The target is an esterase family protein from Paenibacillus: MNKWIQETVGGWTLHILLPPSYADGGRYPVVYVQDGGAVAKAGSNLLDHYYRTGRLPEVILVGIEPHNRNDDYTPWPLPALTASFSSFGGQGRTYLDTIITQLKPHVDSSYRTWADRANTGIMGCSLGGLISLYAATEFPHVFGKVGALSASMWYEGFLDYMTGQSWSDRSELKLYMYVGSLEGFYKQNIQAHMLDYTRAAVRAILAKGYPADRLNYVEEEGGTHDLLFFAKHFPEALEWLFT

The starting design is a 69-residue minibinder: GSDYFNPKKVIRYSLDLYMDKYKVSEEDRKELLEILDEYDEKTESYLSLFKKMRKASKKLNPDGNLFPI

Modelled complex:
């Protein structure tokens, strides 16, 4: 049974799921989930099962609906992938500033949270995974936990951006990265190389000294770019990140 | 599938999101839902299901996946 609370904060629609024991008092970590929390909603029975069996530490989930996904979830502008798609507006920094200065303060004042970075996660799928990785690298004092499910590592310049960061001094960050082996299935553009780009990013950050025990990298044989696979891995990501 | 993770239900949720996002007509919704209703994960691969849905929905999402980029 999903009991999502819908709120509007500064023109942003939030979908909030409180953990099962919330009414008993106490404080909880918060995880911001891109796409209004669709990945959590898609697998709500599995998430509920993890909670009932004591497998998952309890967290508050805050789904954020984007205003414009191609603008909000991209770190810099790029042309459209094809003539039939919208270009990428690169408004990701403004979007993340909104989370940090408006949404997170609202959540932390309205709900019983632990507001420090060790208790603050950000997660998403595809472009939502991309912006979640960008958030943790640009704002490491705010977000200490990142779940990137099939993050759009094909986004031009992003692999170079990741490899250009310092990684040896990021032991405060925990990172869960998932990708399916068939992510490129049906794709006729750079998206076909999702798996290769993801593998390259993982190898690069480890080679630059990112502690291996702070990374959980998962590949699923046969996994496509679909909620079916993302929803299966979402509770596993939460469990690992907060255990 | 288990009672806790039913692939058909997850695919249905994803399909509902897709159909709402692209304002899919009632006629096209019926077609997509019939394809999903006949899907049996014990006898048919997800990829086979996806090919059928992509063929039925290609005019609405040229990329073919139900989840956006």
């Amino acid at each position: 049974m999903n009991k999502w609370i819908q709120e509007t904060v500064g023109g942003w629609t939030l979908h909030i799921l409180l953990p099962p024991s919330y009414a008993d008092g106490g404080r909880y970590p918060v995880v911001y989930v891109q796409d209004g929390g669709a990945v959590a909603k898609a697998g709500s029975n599995l998430l509920d099962h993890y909670y009932r069996t004591g497998r998952l530490p309890e967290v508050i989930l805050v789904g954020i609906e984007p205003h414009n996904r191609n603008d909000d979830y991209t770190p810099w502008p790029l042309p459209a992938l094809t003539a039939s798609f919208s270009s990428f507006g690169g408004q990701g920094r403004t979007y993340l500033d909104t989370i940090i200065t408006q949404l997170k303060p609202h959540v932390d004042s309205s709900y019983r949270t632990w507001a420090d970075r060790a208790n603050t996660g950000i997660m998403g799928c595809s472009l939502g995974g991309l912006i979640s990785l960008y958030a943790a690298t640009e704002f490491p004092h705010v977000f200490g936990k990142v779940g990137a499910l099939s993050a759009s590592m094909w986004y031009e310049g992003f692999l170079d951006y990741m490899t250009g960061q310092s990684w040896s001094d990021r032991s405060e960050l925990k990172l869960y990265m998932y990708v399916g082996s068939l992510e490129g299935f049906y794709k006729q553009n750079i998206q076909a190389h999702m798996l290769d780009y993801t593998r390259a990013a993982v190898r690069a950050i480890l080679a630059k000294g990112y502690p291996a025990d702070r990374l959980n990298y998962v590949e699923e044989e046969g996994g496509t770019h679909d909620l079916l696979f993302f929803a299966k891995h979402f509770p596993e990501a939460l469990e690992w990140l907060f255990t | 599938g288990s009672d806790y993770f039913n692939p058909k239900k997850v695919i249905r949720y994803s399909l509902d999101l897709y159909m709402d996002k692209y304002k899919v007509s009632e006629e096209d919704r019926k077609e997509l839902l019939e394809i999903l209703d006949e899907y049996d994960e014990k006898t048919e691969s997800y990829l086979s299901l996806f090919k059928k849905m992509r063929k039925a929905s290609k005019k609405l999402n040229p990329d073919g996946n139900l989840f956006p980029i």

The site combines a hydrophobic patch around target Leu46, Leu227 and Leu228 with loops bearing Phe185, Tyr186, Lys187 and Asp226. The binder's N-terminal loop and first helix cover the patch, its third helix meets the loops, and its tail reaches target Arg69 and Ser126. All structures and binding effects here are computed, not measured. Each mutant is made from, and compared with, the best design so far, called the working design.

## Mutant 1: position 10

Methionine goes in place of Val10, a first-helix residue resting on target Ala42 and Leu228. Predicted binding is greatly reduced. Methionine reaches target Leu46, Leu228 and Ala231, while binder Phe5 loses its contact with that alanine. The longer chain probably crowds its neighbour.

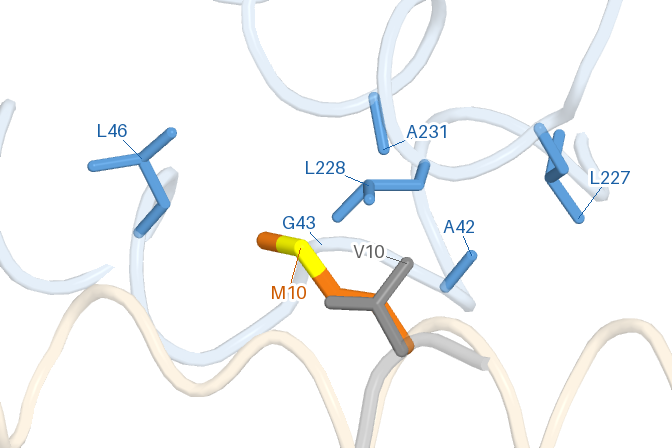
Methionine (orange) in place of Val10 (gray), with target residues including Ala42, Leu46, Leu228 and Ala231 in blue. The close-ups each come from a single predicted structure, whose polar contacts are dashed; the text counts only contacts that most of the models share.

## Mutant 2: position 47

In the third helix, alanine stands in place of Leu47, which lies against target Phe185. Predicted binding is improved, and the mutation is kept. Alanine retains that contact, and binder Arg54 gains hydrogen bonds to target Tyr186 and the His225 backbone. The smaller side chain may let the helix settle differently.

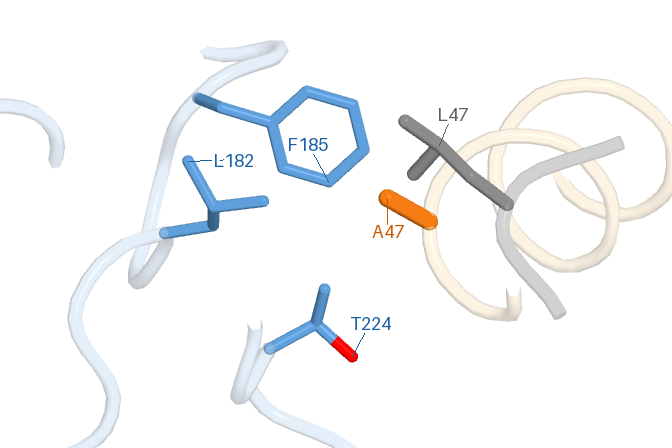
Alanine in place of Leu47, beside target Leu182, Phe185 and Thr224.

## Mutant 3: positions 4, 50 and 69

This mutant has leucine in place of Tyr4, methionine in place of Phe50 and tyrosine in place of Ile69. On the target, the old tyrosine touches Leu46 and His49, and the phenylalanine Asp226 and Leu228; the isoleucine nestles among Phe85, Phe88 and Trp154, its backbone bonding to Arg69, Ser126 and Leu127.

Together they sharply reduce predicted binding. Binder Tyr69 loses those aromatic contacts and hydrogen bonds, and Met50 misses target Leu228. A dislodged tail is a plausible cause, though not an isolated one.

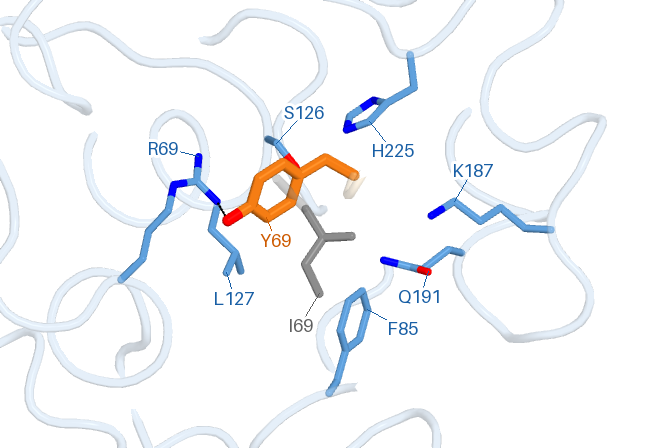
Tyrosine in place of Ile69, near target Arg69, Phe85 and Ser126.

## Mutant 4: positions 57, 65 and 67

Alanine goes in place of Ser57, which has no steady target contact; aspartate in place of Asn65, which hydrogen-bonds to target Lys187; and tyrosine in place of Phe67, which touches target Cys125, Ser126, Leu227 and Phe230.

Predicted binding improves, so all three enter the working design. In the tail, Asp65 forms a salt bridge with target Lys187, and Tyr67 trades target Ser126 for His225. Charge pairing may help, but the contributions cannot be separated.

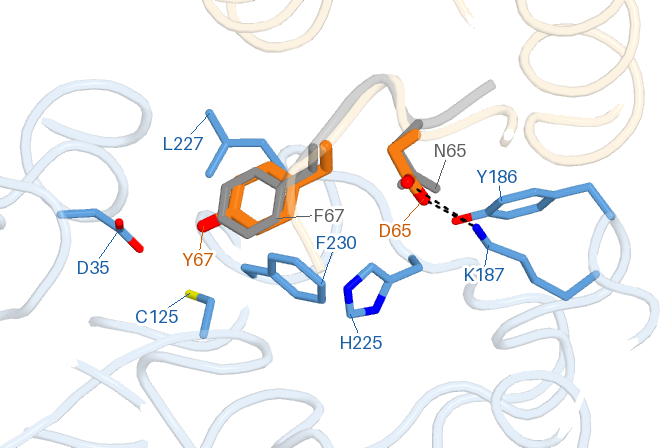
Tyrosine in place of Phe67 and aspartate in place of Asn65, near target Cys125, Lys187 and His225.

## Mutant 5: positions 11, 47 and 65

Here valine is in place of Ile11, isoleucine in place of Ala47 and glutamate in place of Asp65. The old residues respectively touch target Leu228, graze Leu182, Phe185 and Thr224, and pair with Lys187.

The result is reduced predicted binding. Val11 keeps its contact, Ile47 meets target Leu182, and Glu65 keeps the salt bridge while adding target Tyr186. Binder Asp63 loses its backbone bond to target Lys187, perhaps because the longer acid displaces the loop.

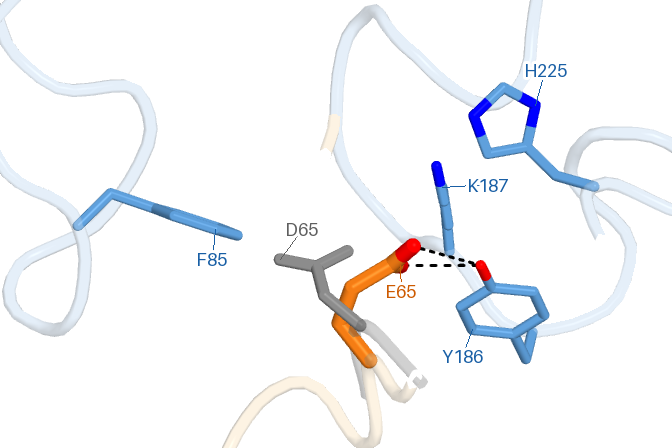
Glutamate in place of Asp65, near target Tyr186 and Lys187.

## Mutant 6: positions 4, 66 and 69

Leucine goes in place of both Tyr4 and Ile69, and valine in place of Leu66. The tyrosine lies on target Leu46 and His49, the isoleucine on target Phe85, Phe88 and Trp154, and the old leucine skims target Asp226.

Predicted binding is reduced. Leu4 stops packing against target Leu46, and Val66 has no lasting contact. Leu69 leaves the aromatic cluster for target Leu227, suggesting that isoleucine's shape matters as well as its hydrophobicity.

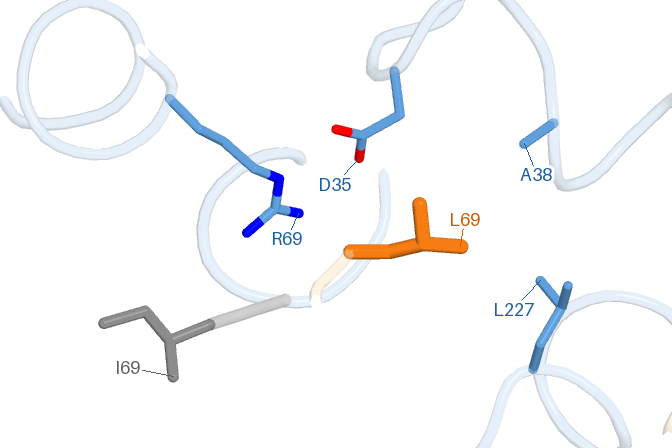
Leucine in place of Ile69, near target Arg69 and Leu227, with the old binder overlaid on the new pose.

## Mutant 7: positions 50, 65 and 66

The mutations are arginine in place of Phe50, glutamine in place of Asp65 and asparagine in place of Leu66. The ring covers target Asp226 and Leu228, the acid pairs with target Lys187, and the leucine brushes target Asp226.

Predicted binding falls steeply. Arg50 forms a salt bridge with target Asp226, but binder Arg54 loses its own, Gln65 makes none, and the pose shifts. The two arginines may compete for one partner.

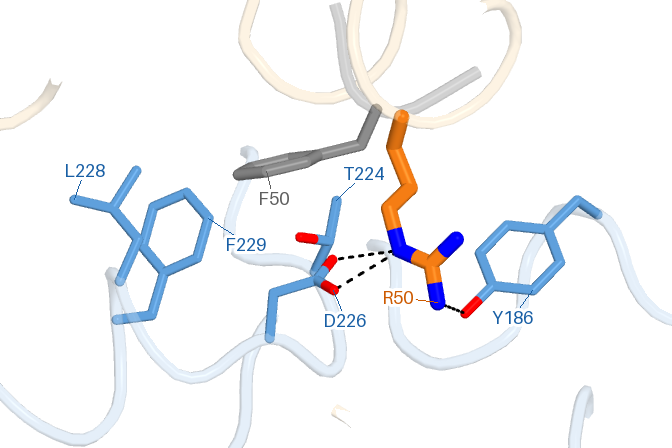
Arginine in place of Phe50, near target Tyr186, Asp226 and Leu228.

## Mutant 8: positions 14, 51 and 63

Leucine stands in place of Ser14, which touches target Leu227, and tryptophan in place of Lys51, which touches target Phe185. Lysine goes in place of Asp63, a hydrogen-bond partner of target Thr82, Ser84 and Lys187.

A large reduction in predicted binding follows. Leu14 keeps its partner and Trp51 moves to target Tyr186, while Lys63 merely rests on target Ser84. Reversing the charge near a target lysine may unsettle the tail, where Tyr67 and Pro68 also lose contacts.

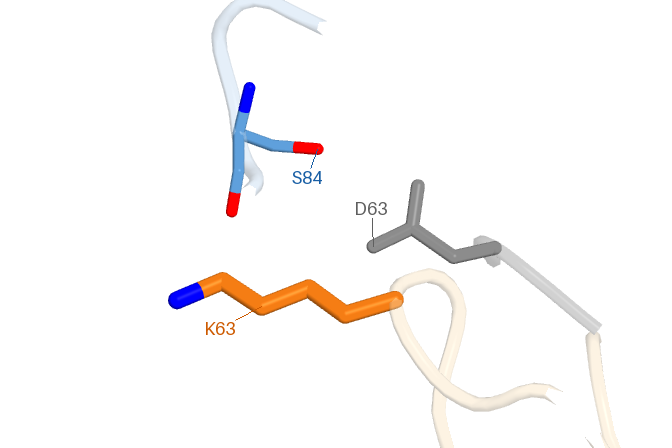
Lysine in place of Asp63, beside target Ser84, with the old binder overlaid on the new pose.

## Mutant 9: positions 13, 47 and 60

This mutant carries phenylalanine in place of Tyr13, leucine in place of Ala47 and isoleucine in place of Leu60. The tyrosine touches target Ala42 and Leu227, the alanine grazes target Leu182, Phe185 and Thr224, and position 60 has no steady partner.

Predicted binding is improved, and this becomes the working design. Phe13 adds target Ala38 and Lys41, and Leu47 presses on target Leu182 and Phe185. Broader nonpolar packing may explain the gain, but leucine cannot be credited alone, especially as alanine outperformed it earlier.

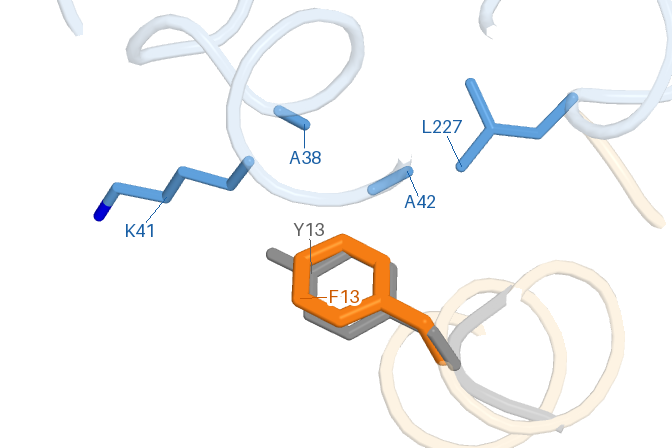
Phenylalanine in place of Tyr13, with target Ala38, Lys41, Ala42 and Leu227.

## Mutant 10: position 68

Aspartate goes in place of Pro68, which leans on target Arg69 and bonds through its backbone to target Ser126 and His225. Predicted binding is reduced. Both bonds survive and a salt bridge to the arginine appears, but binder Asp63 loses hydrogen bonds. Proline's rigidity is probably worth more than the added charge pair.

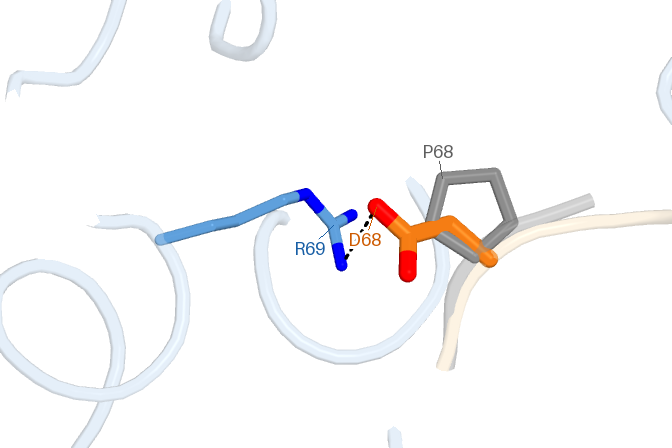
Aspartate in place of Pro68, beside target Arg69.

## Mutant 11: positions 5, 13 and 63

Isoleucine is in place of Phe5, tryptophan in place of Phe13 and phenylalanine in place of Asp63. On the target, the first old ring touches Leu46, Leu228, Ala231 and Lys232, the second Ala38, Lys41, Ala42 and Leu227, and the aspartate Thr82, Ser84 and Lys187.

Predicted binding is much reduced. Ile5 loses target Leu228 and Lys232, Trp13 loses target Lys41, and Phe63 finds no stable partner. Lost packing and lost hydrogen bonds could both contribute.

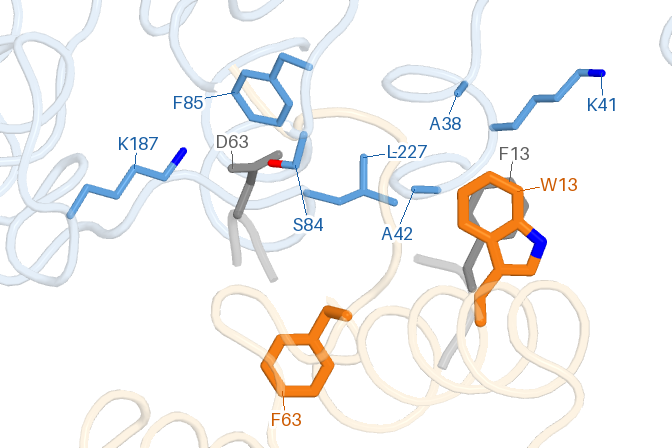
Tryptophan in place of Phe13 and phenylalanine in place of Asp63, with target Ala38, Ala42, Ser84 and Lys187.

## Mutant 12: position 66

Histidine stands in place of Leu66, which only skims target Asp226. This reduces predicted binding. Histidine just brushes target Phe85, so its own contacts explain little. The effect may be indirect, since binder Asp63 and Tyr67 both lose contacts.

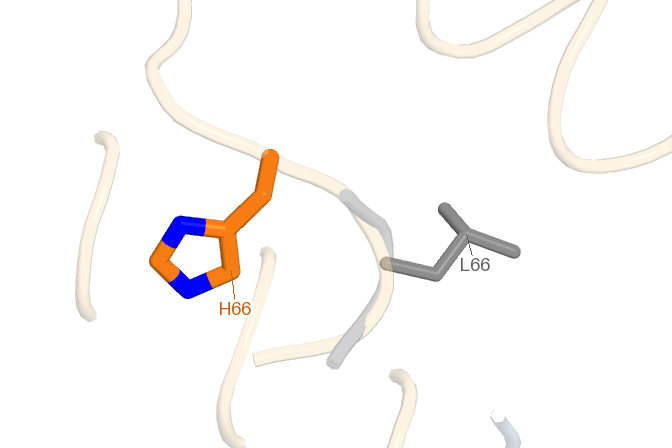
Histidine in place of Leu66, with the old binder overlaid on the new pose and no target residue near enough to draw.

## Mutant 13: position 5

Glutamine goes in place of Phe5, whose ring lies among target Leu46, Leu228, Ala231 and Lys232. Predicted binding drops. Glutamine hydrogen-bonds to the backbone of target Leu228 but packs only against Lys232. That bond apparently cannot replace a ring's coverage of hydrophobic surface.

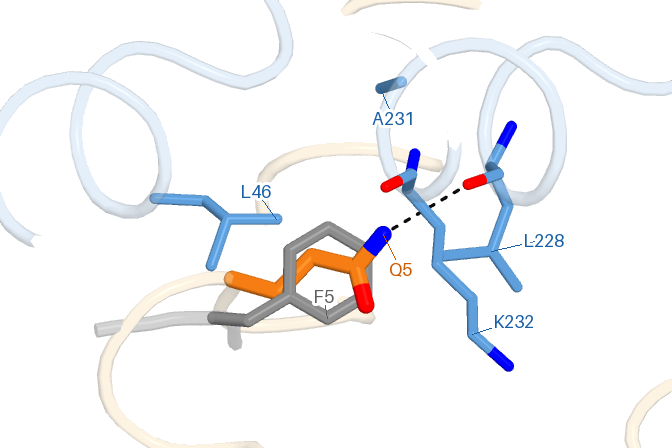
Glutamine in place of Phe5, among target Leu46, Leu228, Ala231 and Lys232.

## Mutant 14: position 65

Here leucine is in place of Asp65, which hydrogen-bonds to target Tyr186 and pairs with Lys187. Predicted binding is reduced. Leucine makes only glancing contact with target Tyr186 and Asp226. It resembles aspartate in shape, so the missing carboxylate is the likely cause.

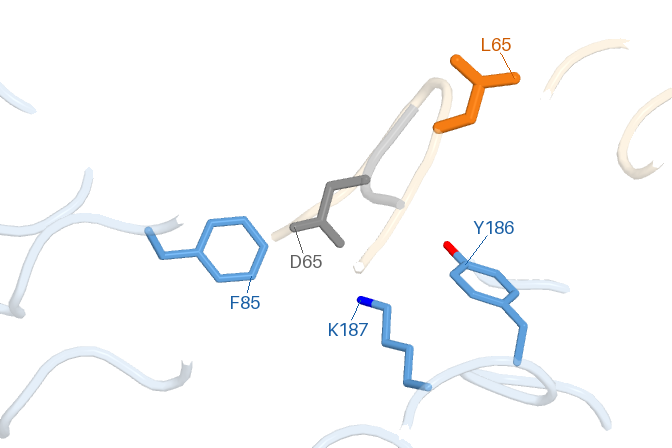
Leucine in place of Asp65, near target Phe85, Tyr186 and Lys187.

## Mutant 15: positions 10, 47 and 65

Alanine goes in place of Val10, valine in place of Leu47 and glutamate in place of Asp65. The old residues' target partners are, respectively, Ala42 and Leu228, Leu182 and Phe185, and Tyr186 and Lys187.

The combination reduces predicted binding. The shortened side chains lose target Ala42 and Leu182. Glu65 keeps its polar contacts, but binder Asp63 again loses its backbone bond to target Lys187. Thinner packing or a displaced loop could be responsible.

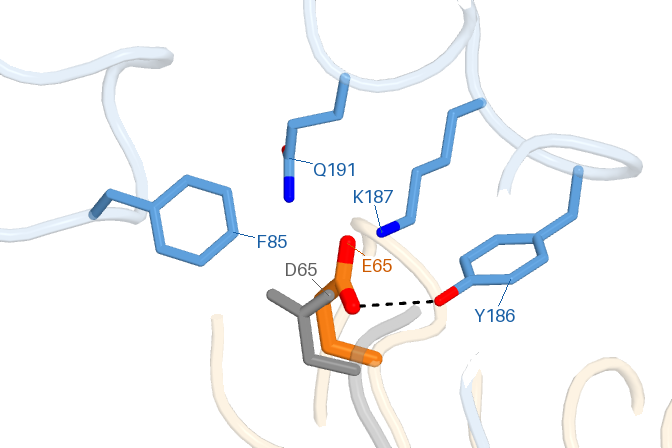
Glutamate in place of Asp65, with target Phe85, Tyr186, Lys187 and Gln191.

## Mutant 16: positions 13, 50 and 68

Tyrosine is in place of Phe13, leucine in place of Phe50 and tryptophan in place of Pro68. The old residues sit respectively on the target's patch around Ala38 and Ala42, on its Asp226 and Leu228, and against its Arg69, Ser126 and His225.

Predicted binding is greatly reduced. Tyr13 loses target Ala38, and Leu50 moves to target Phe185 and Thr224. Trp68 touches target Asp35 and Arg69 without proline's backbone bonds, and binder Arg54 loses its salt bridge. Both the third helix and the tail seem disturbed.

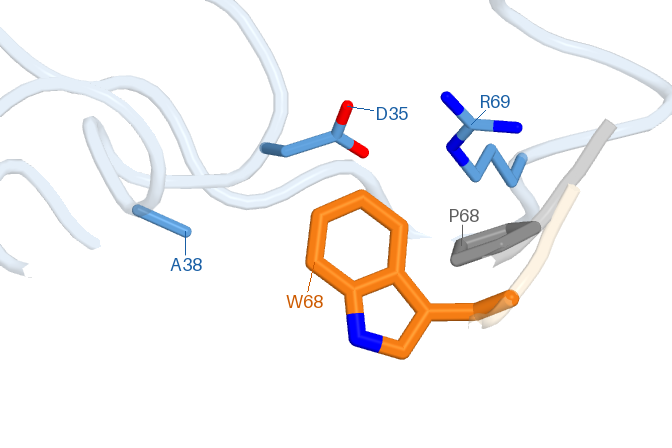
Tryptophan in place of Pro68, near target Asp35, Ala38 and Arg69.

## Mutant 17: position 54

Asparagine goes in place of Arg54, which lies along target Phe185 and Tyr186, bonds to the His225 backbone and pairs with Asp226. Predicted binding declines. Asparagine scarcely reaches target Tyr186; short and neutral, it probably cannot bridge the two target loops.

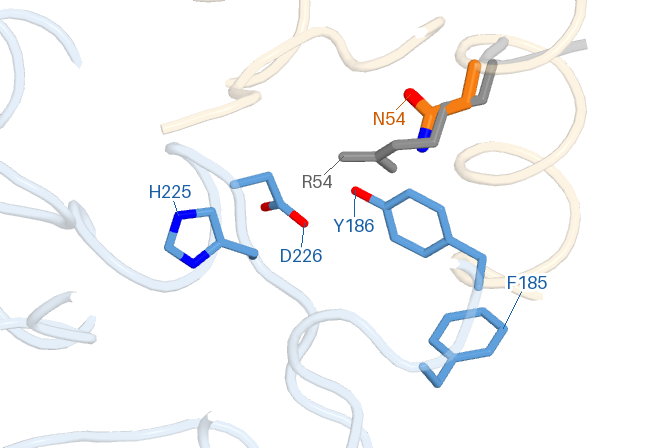
Asparagine in place of Arg54, with target Phe185, Tyr186, His225 and Asp226.

## Mutant 18: position 4

Glutamine stands in place of Tyr4, which rests on target Leu46 and His49 and shares a backbone hydrogen bond with that leucine. Predicted binding is essentially unchanged, and the working design keeps tyrosine. Glutamine preserves the bond and the histidine contact, suggesting that the ring is dispensable.

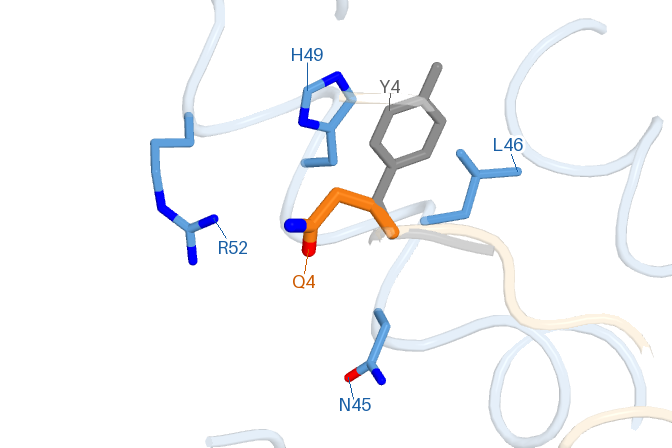
Glutamine in place of Tyr4, near target Asn45, Leu46, His49 and Arg52.

## The resulting design

The best design overall is mutant 9: GSDYFNPKKVIRFSLDLYMDKYKVSEEDRKELLEILDEYDEKTESYLSLFKKMRKAAKKINPDGDLYPI

Its predicted binding is greatly improved over the start, and its interface is modelled with confidence. It carries phenylalanine in place of Tyr13, alanine in place of Ser57, isoleucine in place of Leu60, aspartate in place of Asn65 and tyrosine in place of Phe67. Position 47 has returned to leucine.

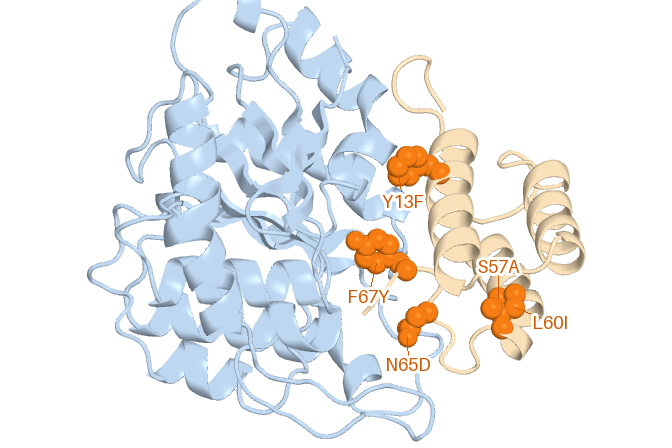
The final complex, with the target pale blue, the binder pale orange and side chains that differ from the start as orange spheres.

## What the target wants

Over the target's hydrophobic patch, the predictions favor phenylalanine at binder positions 5, 13 and 50 and a compact valine at 10. Among the polar contacts, they favor arginine at 54 for target Asp226, aspartate at 63 for target Thr82 and Ser84, and aspartate at 65 for target Lys187. The preferred binder tail ends in Leu66, Tyr67, a rigid Pro68 and an Ile69 that fits the target's aromatic cluster. Evidence for positions 13, 50, 63, 67 and 69 comes only from combined mutations and is less certain.

Binder position 4 tolerates glutamine, and both alanine and leucine appear at 47 in improved designs. The predictions argue against a long chain at 10, a polar replacement at 5, loss of charge at 54 or 65, and new salt bridges that come at the expense of existing contacts.